The target is a bacterial YbaK/aminoacyl-tRNA synthetase-associated domain-containing protein.

Target sequence: MQTFPRFYAQNLLDFMKDLQISYQLYTHAPVFTVEESHKIDAEIPGTHTRNLFLRDKKETMFLVTLRHDTMIDLKKLSDLLGTGRFSFGSPERLWTYLGVKPGSVTPLSILNDTDKKVQLILEKGMMEADLVNFHPLDNSMTIGMPPSELMTILEKQGIKPQIIDLSPAAPDA

Starting binder sequence: QELTLLEKAKILLKKVKDPFDRKIAKIMIEVLEEIEKESGKAGEASQDEIMDKVMDKAEDDEEELYFALKASVLMFRIEKIQQ

Folding the sequences together gives this model.
Amino acid sequence: MQTFPRFYAQNLLDFMKDLQISYQLYTHAPVFTVEESHKIDAEIPGTHTRNLFLRDKKETMFLVTLRHDTMIDLKKLSDLLGTGRFSFGSPERLWTYLGVKPGSVTPLSILNDTDKKVQLILEKGMMEADLVNFHPLDNSMTIGMPPSELMTILEKQGIKPQIIDLSPAAPDA
Amino acid sequence: QELTLLEKAKILLKKVKDPFDRKIAKIMIEVLEEIEKESGKAGEASQDEIMDKVMDKAEDDEEELYFALKASVLMFRIEKIQQ
């Protein structure tokens, strides 16, 4: 596909600099495996995250960002949102709506969703951390920022994410 | 010379060395063969249909998120094969 996303790594970093976003940038080898990720994660302070790209039967799409060690219960999430069982979004959908390839997904991919077809969901536990880490649209870089800085970026772009507790229910709750 | 999606997946399997990636590539080949048998139109199957069927074949003891990510990466790679 020959489309060009609005944001890519360099102009995203430039955009954040223009907004005076407080972040730390780490450059590393491109991450393709869990083992590679563990090595890099050990050297970067803060809470590491991962991303899910989901769709429901009505073709509504969701980008879910959560701490890497959260055991998400997708059925509970679907019940909460009233969506029915989720399917995973395809690489074609990732490129079309979020302007990213598999492996480089980040909550900041939402900035490429100019038609507002994707709902951003942020894990409550992640948003309570001091620092969160994710790629800036490039898997050879990682940025770390306070969750409040992520919210500043999203607010400036008119994006209101849902903040949801994604952990499983406690057995005695 | 236009390769079918199934031929591309088989070529990808020959290039992939990681055991987990090979497992997923084999599942993708199974899914494409099933679609061809059912409809004769595996080459017209959407990425959504293929991903859904691949995820249905994932084992219960695998982390679903990691499996989905790797399946998505492999599907992306399959589509780019032109030989």
């Amino acid at each position: 596909m020959q489309t060009f996303p609005r944001f890519y790594a360099q102009n995203l970093l430039d955009f954040m600099k223009d907004l005076q976003i407080s972040y730390q940038l780490y450059t590393h080898a491109p991450v393709f495996t869990v083992e590679e990720s563990h090595k890099i994660d050990a050297e970067i302070p803060g809470t590491h995250t991962r991303n899910l790209f989901l769709r429901d039967k009505k073709e509504t799409m969701f980008l879910v960002t959560l701490r890497h060690d959260t055991m998400i219960d997708l059925k509970k999430l679907s019940d909460l949102l009233g969506t029915g069982r989720f399917s995973f979004g395809s690489p074609e959908r990732l490129w079309t709506y979020l302007g990213v390839k598999p492996g480089s997904v980040t909550p900041l991919s939402i900035l490429n969703d100019t038609d507002k077809k994707v709902q951003l969901i942020l894990e409550k536990g992640m948003m309570e951390a001091d620092l969160v880490n994710f790629h800036p649209l490039d898997n050879s870089m990682t940025i770390g920022m306070p969750p409040s800085e992520l919210m500043t970026i999203l607010e400036k772009q008119g994006i209101k994410p849902q903040i949801i507790d994604l952990s499983p229910a406690a057995p005695d709750a | 010379q236009e390769l079918t999606l199934l031929e591309k997946a088989k070529i990808l399997l020959k290039k992939v060395k990681d055991p987990f990636d090979r497992k997923i590539a084999k599942i993708m080949i199974e899914v494409l063969e099933e679609i061809e048998k059912e409809s004769g139109k595996a080459g017209e199957a959407s990425q959504d249909e293929i991903m859904d069927k691949v995820m249905d074949k994932a084992e219960d003891d695998e982390e679903e998120l990691y499996f989905a990510l790797k399946a998505s990466v492999l599907m992306f790679r399959i589509e780019k094969i032109q030989q």

All structures and binding effects described here are computed estimates that only experiments could confirm.

## Mutant 1

Q47L + D48S + E64V was predicted to bind much more weakly than the starting design, the first baseline. In the binder's third helix, Gln47 had hydrogen-bonded to the backbone of target Glu92, and Asp48 had formed salt bridges with target Arg55 and Arg93. In the fourth helix, Glu64 had rested against target Phe88. The mutant could not be docked reliably. Losing polar partners was a plausible cause, but the three effects could not be separated.

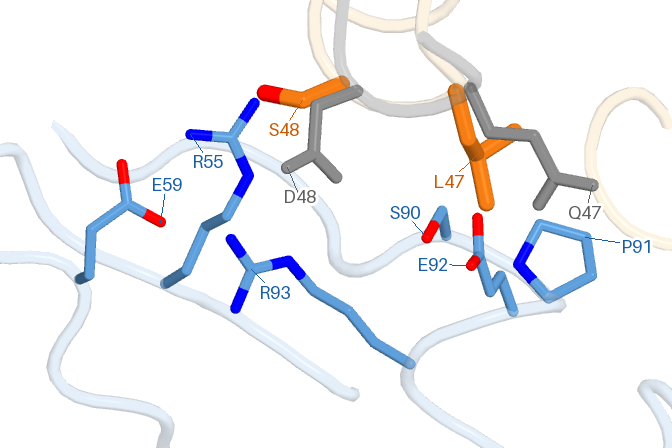
D48S and Q47L overlaid on the earlier pose near target Arg55, Glu92 and Arg93, with old side chains gray, new ones orange and target residues blue. Each close-up shows one of several predicted models, with close polar atoms joined by dashes; a bond that most other predictions lack is treated as absent in the text.

## Mutant 2

D48E alone gave a large predicted loss, with no dependable binding pose. Glutamate keeps the negative charge but adds a methylene group. Binder Asp48 had paired with target Arg55 and Arg93 and hydrogen-bonded to Ser90, while lying near the like-charged Glu59. The result suggested that charge was not enough, and that the carboxylate also needed the right reach.

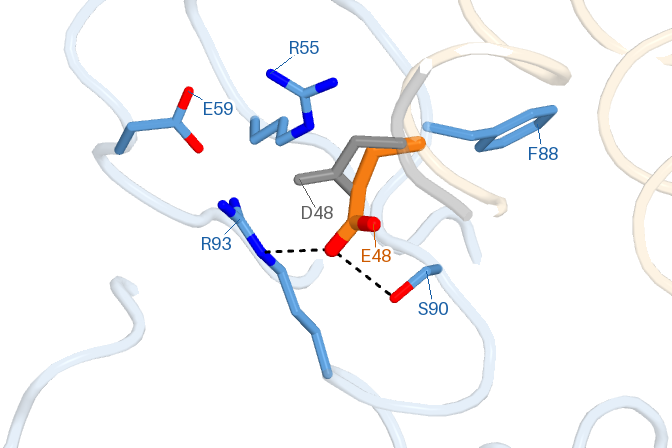
D48E with target Arg55, Glu59, Ser90 and Arg93.

## Mutant 3

With A68I, the binder was predicted to bind far more weakly. Ala68, in the fourth helix, had set its methyl group against target Phe88. Isoleucine is also hydrophobic, but it is bulkier and branches close to the backbone. No credible complex emerged, perhaps because there was too little room beside the ring.

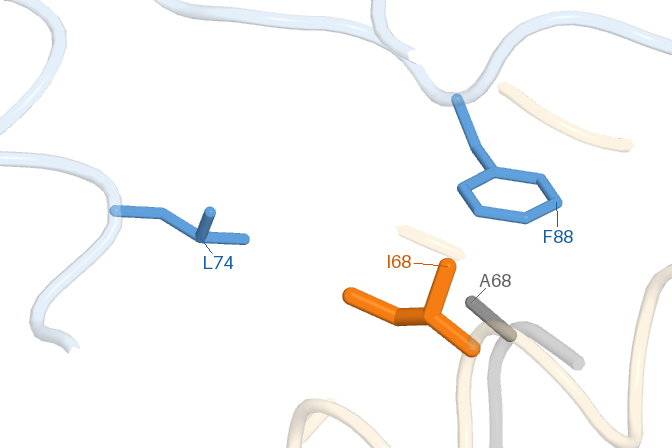
A68I beside target Leu74 and Phe88.

## Mutant 4

D48E + Y66V + F76Q produced a large predicted loss. In the fourth helix, Tyr66 had touched target Val34, and Phe76 had covered target Pro91, Lys101 and Pro102. Both rings were removed, and the binder's placement became uncertain. Since D48E had done similar damage alone, this mutant revealed little about the aromatic positions.

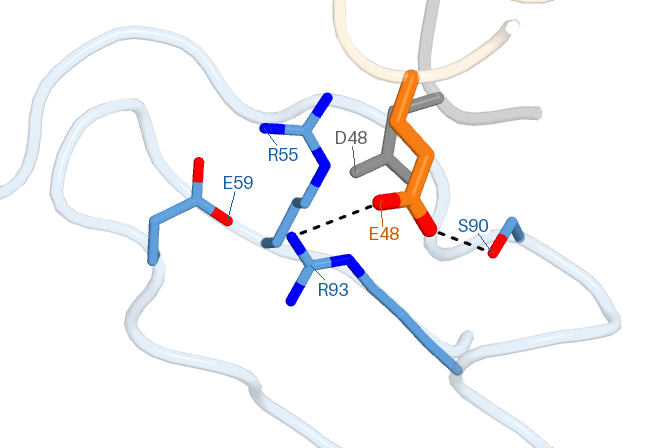
D48E among target Arg55, Glu59, Ser90 and Arg93.

## Mutant 5

M75N was predicted to weaken binding sharply. Met75, in the fourth helix, had lain against target Pro91, whose ring offers a nonpolar surface and no hydrogen-bond donor. The shorter, polar asparagine was probably a poor partner for it, although the mutant gave no trustworthy pose in which to check.

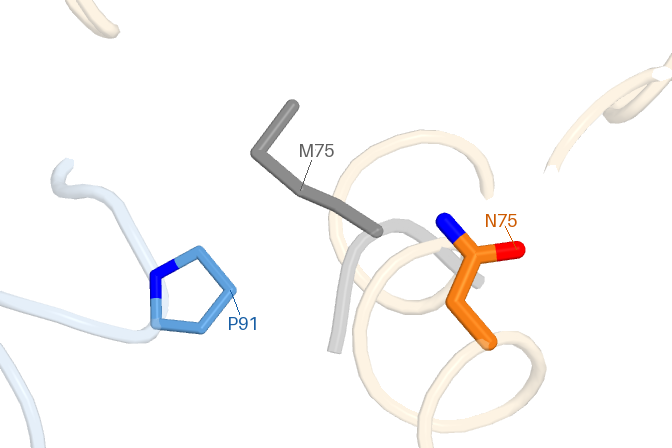
M75N superimposed on the earlier pose next to target Pro91.

## Mutant 6

D48G + L65D + M75Q was predicted to bind more weakly, and in a different pose. Binder Gly48 lacked the salt bridges of aspartate, and both it and Gln75 only grazed target Glu92. Leu65, in the fourth helix, had occupied a hydrophobic patch of target Leu52, Ile72 and Phe88. Asp65 instead met target Pro102 and hydrogen-bonded to the backbone of Gly103. Burying a charge is costly, which may have encouraged the move.

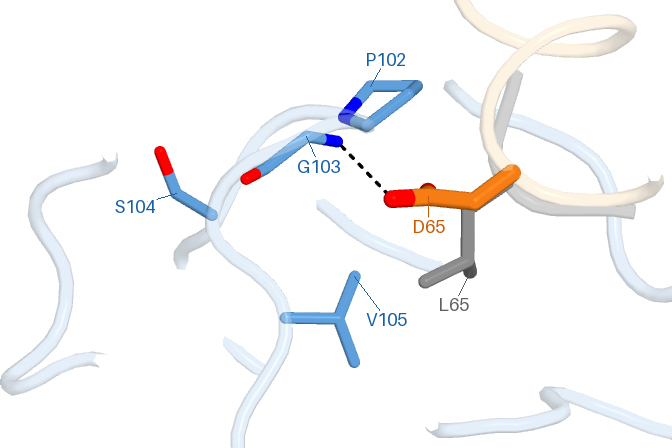
L65D near target Pro102 and Gly103, with the old binder superimposed on the new pose.

## Mutant 7

K70R brought a predicted gain. Lys70, in the fourth helix, had only brushed target Phe32, whereas Arg70 hydrogen-bonded to that residue's backbone. Arginine keeps the positive charge but reaches farther and spreads its donors over a flat guanidinium group, which probably helped it find a carbonyl oxygen. This mutant became the baseline, and K70R was carried forward.

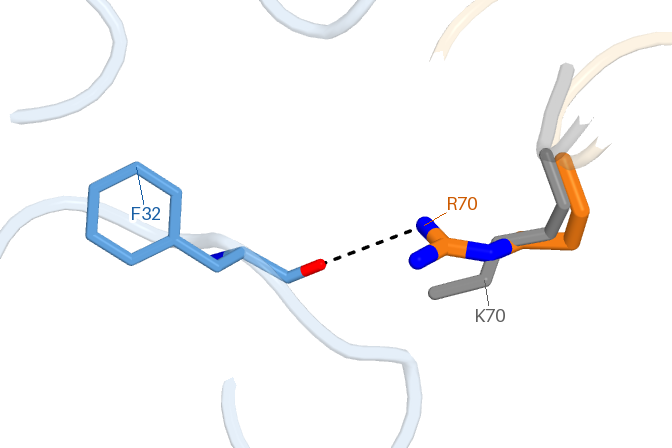
K70R alongside target Phe32.

## Mutant 8

D21E + M55K + F76W was predicted to bind much more weakly than the new baseline. Binder Asp21, in the second helix, had made no lasting contact, and Glu21 hardly reached target Val34. Met55, in the third helix, had packed against target Phe88. Lys55 kept that contact and hydrogen-bonded to the backbone of target Phe86, but brought a positive charge near Arg85.

Binder Trp76 retained target Lys101 and Pro102 while exchanging Pro91 for Phe32. As the pose shifted, binder Arg70 gained target Thr33 and Val34, and binder Leu65 left target Phe88. Charge repulsion was a likely contributor, though this mutant could not establish it.

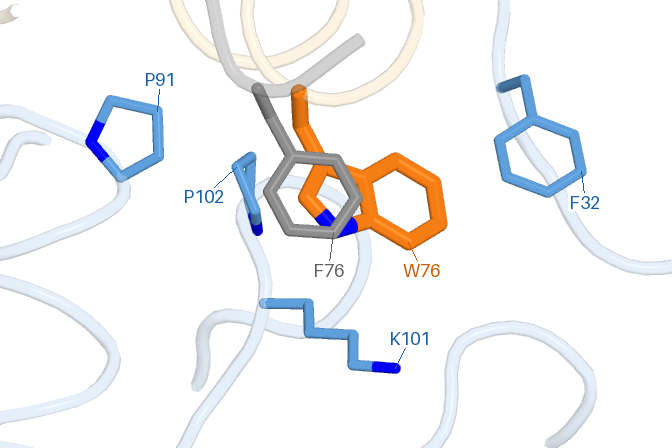
F76W with target Phe32, Pro91, Lys101 and Pro102.

## Mutant 9

A large predicted loss followed D48M + L65Y + R70V. The mutations removed the charge that paired with target Arg55 and Arg93, and the side chain that bonded to target Phe32. They also put a bulky tyrosine where binder Leu65 had fitted among target Leu52, Leu74 and Phe88. Any of these could have left the binder without a settled pose.

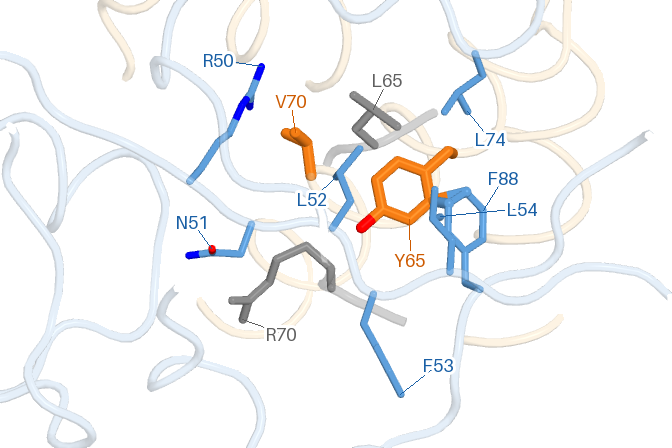
L65Y and R70V, with target residues including Arg50, Leu52, Leu74 and Phe88.

## Mutant 10

L69E was predicted to bind more weakly. Leu69, in the fourth helix, had made only glancing contact with target Gly103. Glu69 approached target Arg50 and Asn51 but formed no salt bridge. Elsewhere, binder Met51 gained target Phe88 and Ser90, and binder Glu59 paired with target Arg85, while binder Glu64 and Leu65 lost Phe88. These mixed changes did not clearly explain the loss, though an unpaired charge at the interface may have contributed.

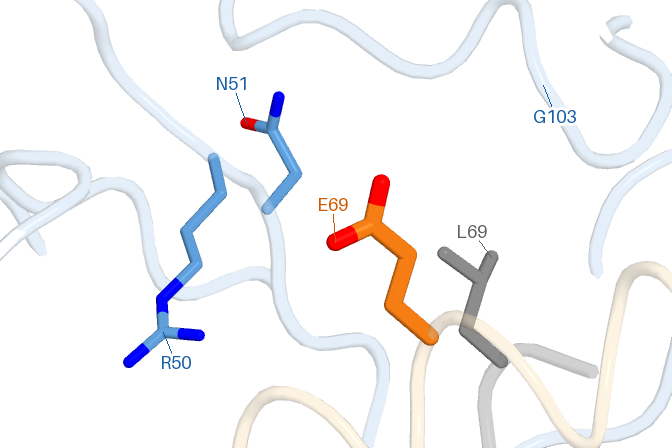
L69E near target Arg50, Asn51 and Gly103.

## Mutant 11

Q47N + D48S + L65Y led to a large predicted loss and could not be placed with confidence. Asparagine shortened the binder side chain that had reached the backbone of target Glu92, and serine could not form salt bridges with target Arg55 and Arg93. Tyrosine may also have crowded the patch around target Leu52, but its effect was not isolated.

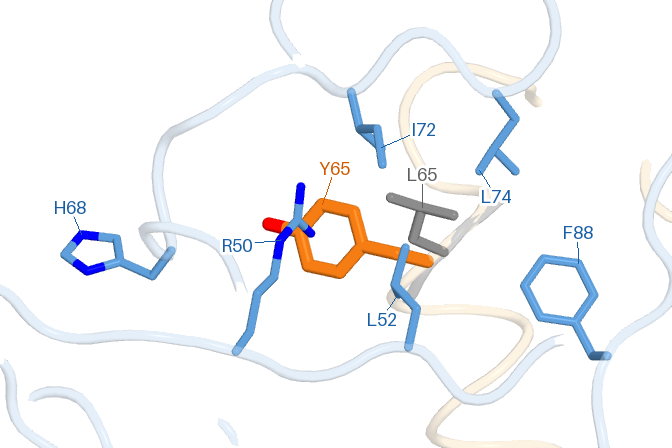
L65Y overlaid on the earlier pose near target Leu52, Leu74 and Phe88.

## Mutant 12

On its own, M55K was predicted to bind far more weakly. The methionine's packing against target Phe88 disappeared, and the lysine sat near the like-charged target Arg85. Binder Glu64 gained a salt bridge to Arg85 and binder Leu69 reached target Leu52, but binder Phe76 lost target Pro91. Both mutants containing Lys55 had placed it near Arg85, suggesting that a positive charge was unwelcome there.

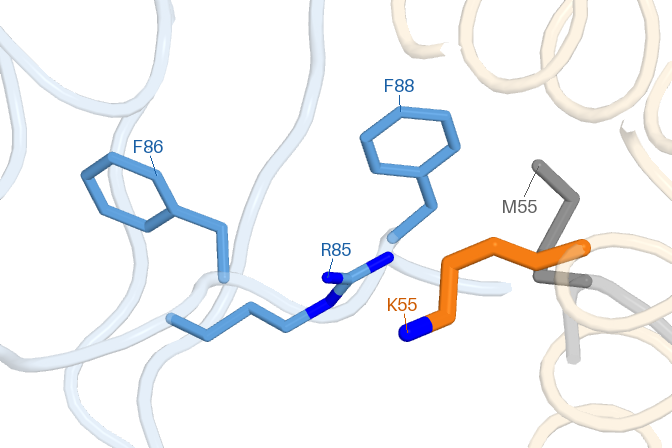
M55K with target Arg85, Phe86 and Phe88.

## Mutant 13

For D52L + L69Q + M75L, the result was a large predicted loss with no convincing pose. Asp52, in the third helix, had formed a salt bridge with target Arg55 that leucine could not make. The other mutations altered the binder's light touch on target Gly103 and its packing on target Pro91. Their separate contributions remained unknown.

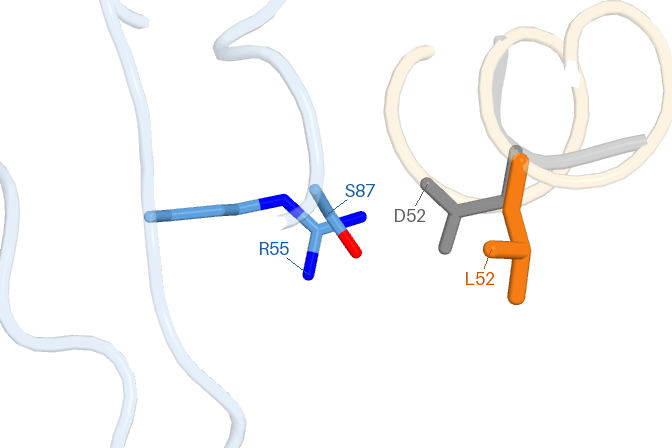
D52L superimposed on the earlier pose beside target Arg55 and Ser87.

## Mutant 14

D48F + D56P + E63K was predicted to bind much more weakly, and its placement was unresolved. Phenylalanine removed the binder's charge beside target Arg55 and Arg93. Neither Asp56 nor the loop residue Glu63 had held a steady target contact in the baseline. Even so, proline lacks a backbone amide hydrogen and could have distorted the third helix from position 56.

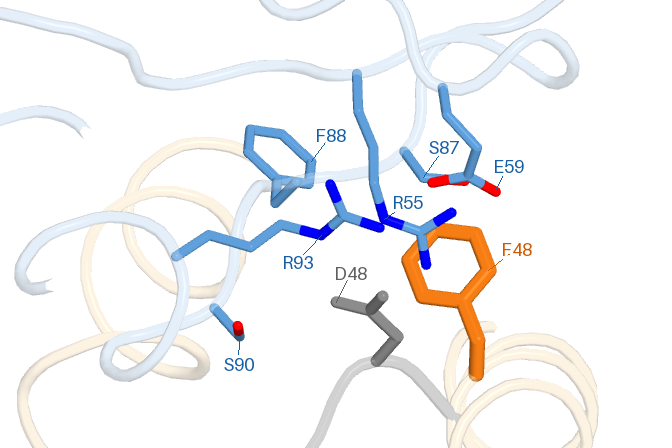
D48F overlaid on the earlier pose near target Arg55, Glu59 and Arg93.

## Mutant 15

The single mutation D52V caused a large predicted loss, leaving no reliable complex. Valine could not replace the aspartate's salt bridge to target Arg55, and its branched side chain is also poorly suited to helices. Leucine, which favors helices, had accompanied a similar loss in mutant 13, so the missing charge was the simplest shared explanation.

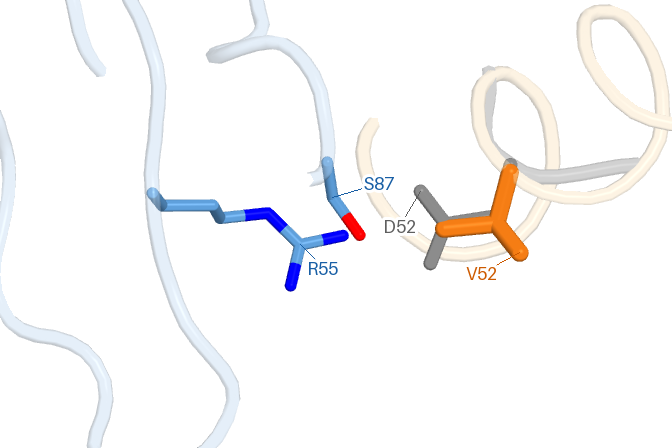
D52V laid over the earlier pose with target Arg55 and Ser87.

## Mutant 16

E63R + E64D + L65M gave a predicted loss. Binder position 63 still had no steady partner, and the shorter Asp64 scarcely touched target Phe88, against which Glu64 had packed. Binder Met65 kept target Leu52 but exchanged Leu74 and Phe88 for Arg50 and Leu66. The side chain remained hydrophobic, but its altered fit may have been less snug.

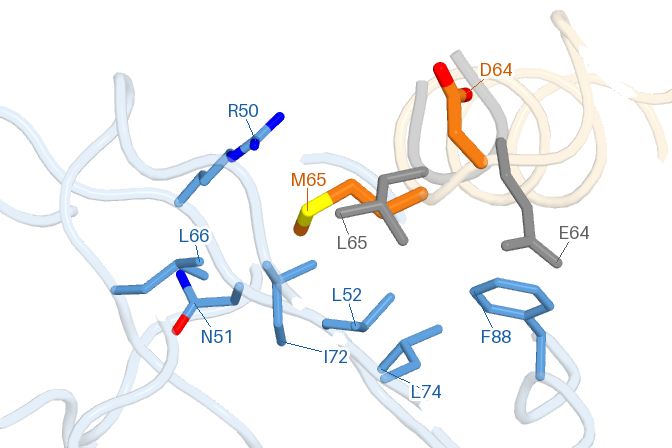
L65M and E64D near target Arg50, Leu52, Leu66, Leu74 and Phe88.

## Mutant 17

L69E + S72A + F76W was predicted to bind more tightly. In a shifted pose, binder Glu69 packed against target Arg50 and formed the salt bridge it had lacked in mutant 10. Binder Ser72 had touched target Pro102, and the nonpolar Ala72 contacted both Pro91 and Pro102. The broader ring of binder Trp76 kept all of phenylalanine's partners and added target Phe32.

Binder Asp18 also gained target Val34, and binder Met51 gained target Phe88 and Ser90. Meanwhile, binder Asp48 lost its hydrogen bond to Ser90, and binder Glu64 and Leu65 left Phe88. Because L69E alone had been a predicted loss, the gain evidently depended on S72A, F76W or both, perhaps through a pose that let the glutamate pair. All three mutations were kept.

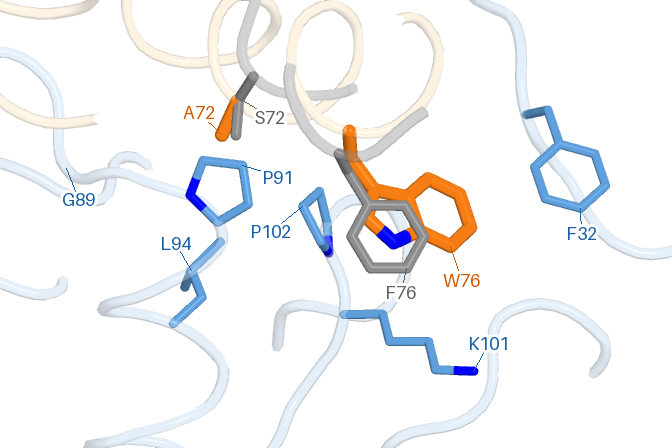
F76W and S72A with target Phe32, Pro91, Lys101 and Pro102.

## The final design

Mutant 17 was the best design overall, carrying L69E + K70R + S72A + F76W. It was predicted to bind much more tightly than the starting design, with a confidently modelled interface.

Final binder sequence: QELTLLEKAKILLKKVKDPFDRKIAKIMIEVLEEIEKESGKAGEASQDEIMDKVMDKAEDDEEELYFAERAAVLMWRIEKIQQ

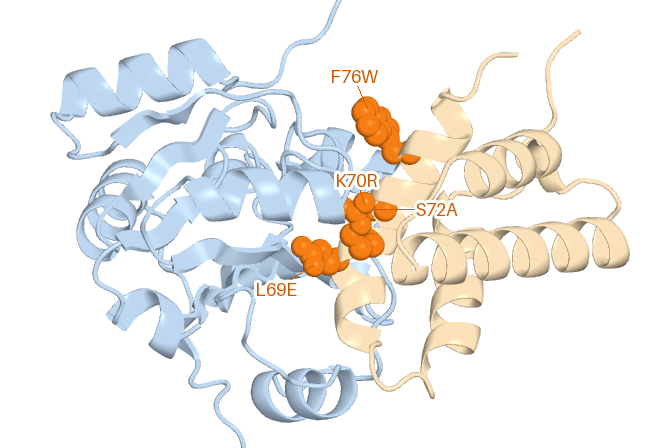
The final complex, with the target pale blue, the binder pale orange and the side chains that differ from the start shown as orange spheres.

## What the target wants

The predictions favored acidic binder residues facing the target's arginines. Asp48 paired with target Arg55 and Arg93, and Asp52 with Arg55. In the final pose, binder Asp56 and Glu59 also met target Arg85. Binder Glu69 paired with target Arg50, but was favored only alongside Ala72 and Trp76. Hydrogen bonds to the target backbone came from Gln47 to Glu92, Glu64 to Leu74, and Arg70 to Phe32, with K70R the only mutation to give a predicted gain alone.

The nonpolar surfaces called for closely fitted hydrophobic side chains. Binder Met51, Val54, Met55, Ala58, Phe67, Ala68 and Ala71 surrounded target Phe88, while binder Leu65 lay on target Leu52, Ile72 and Leu74. Binder Ala72, Val73, Met75 and Trp76 covered the surface formed by target Pro91 and Pro102.

Single mutations gave the clearest warnings. The predictions argued against lengthening binder Asp48, making position 52 hydrophobic, placing a positive charge at 55, adding bulk at 68, or putting a short polar residue at 75.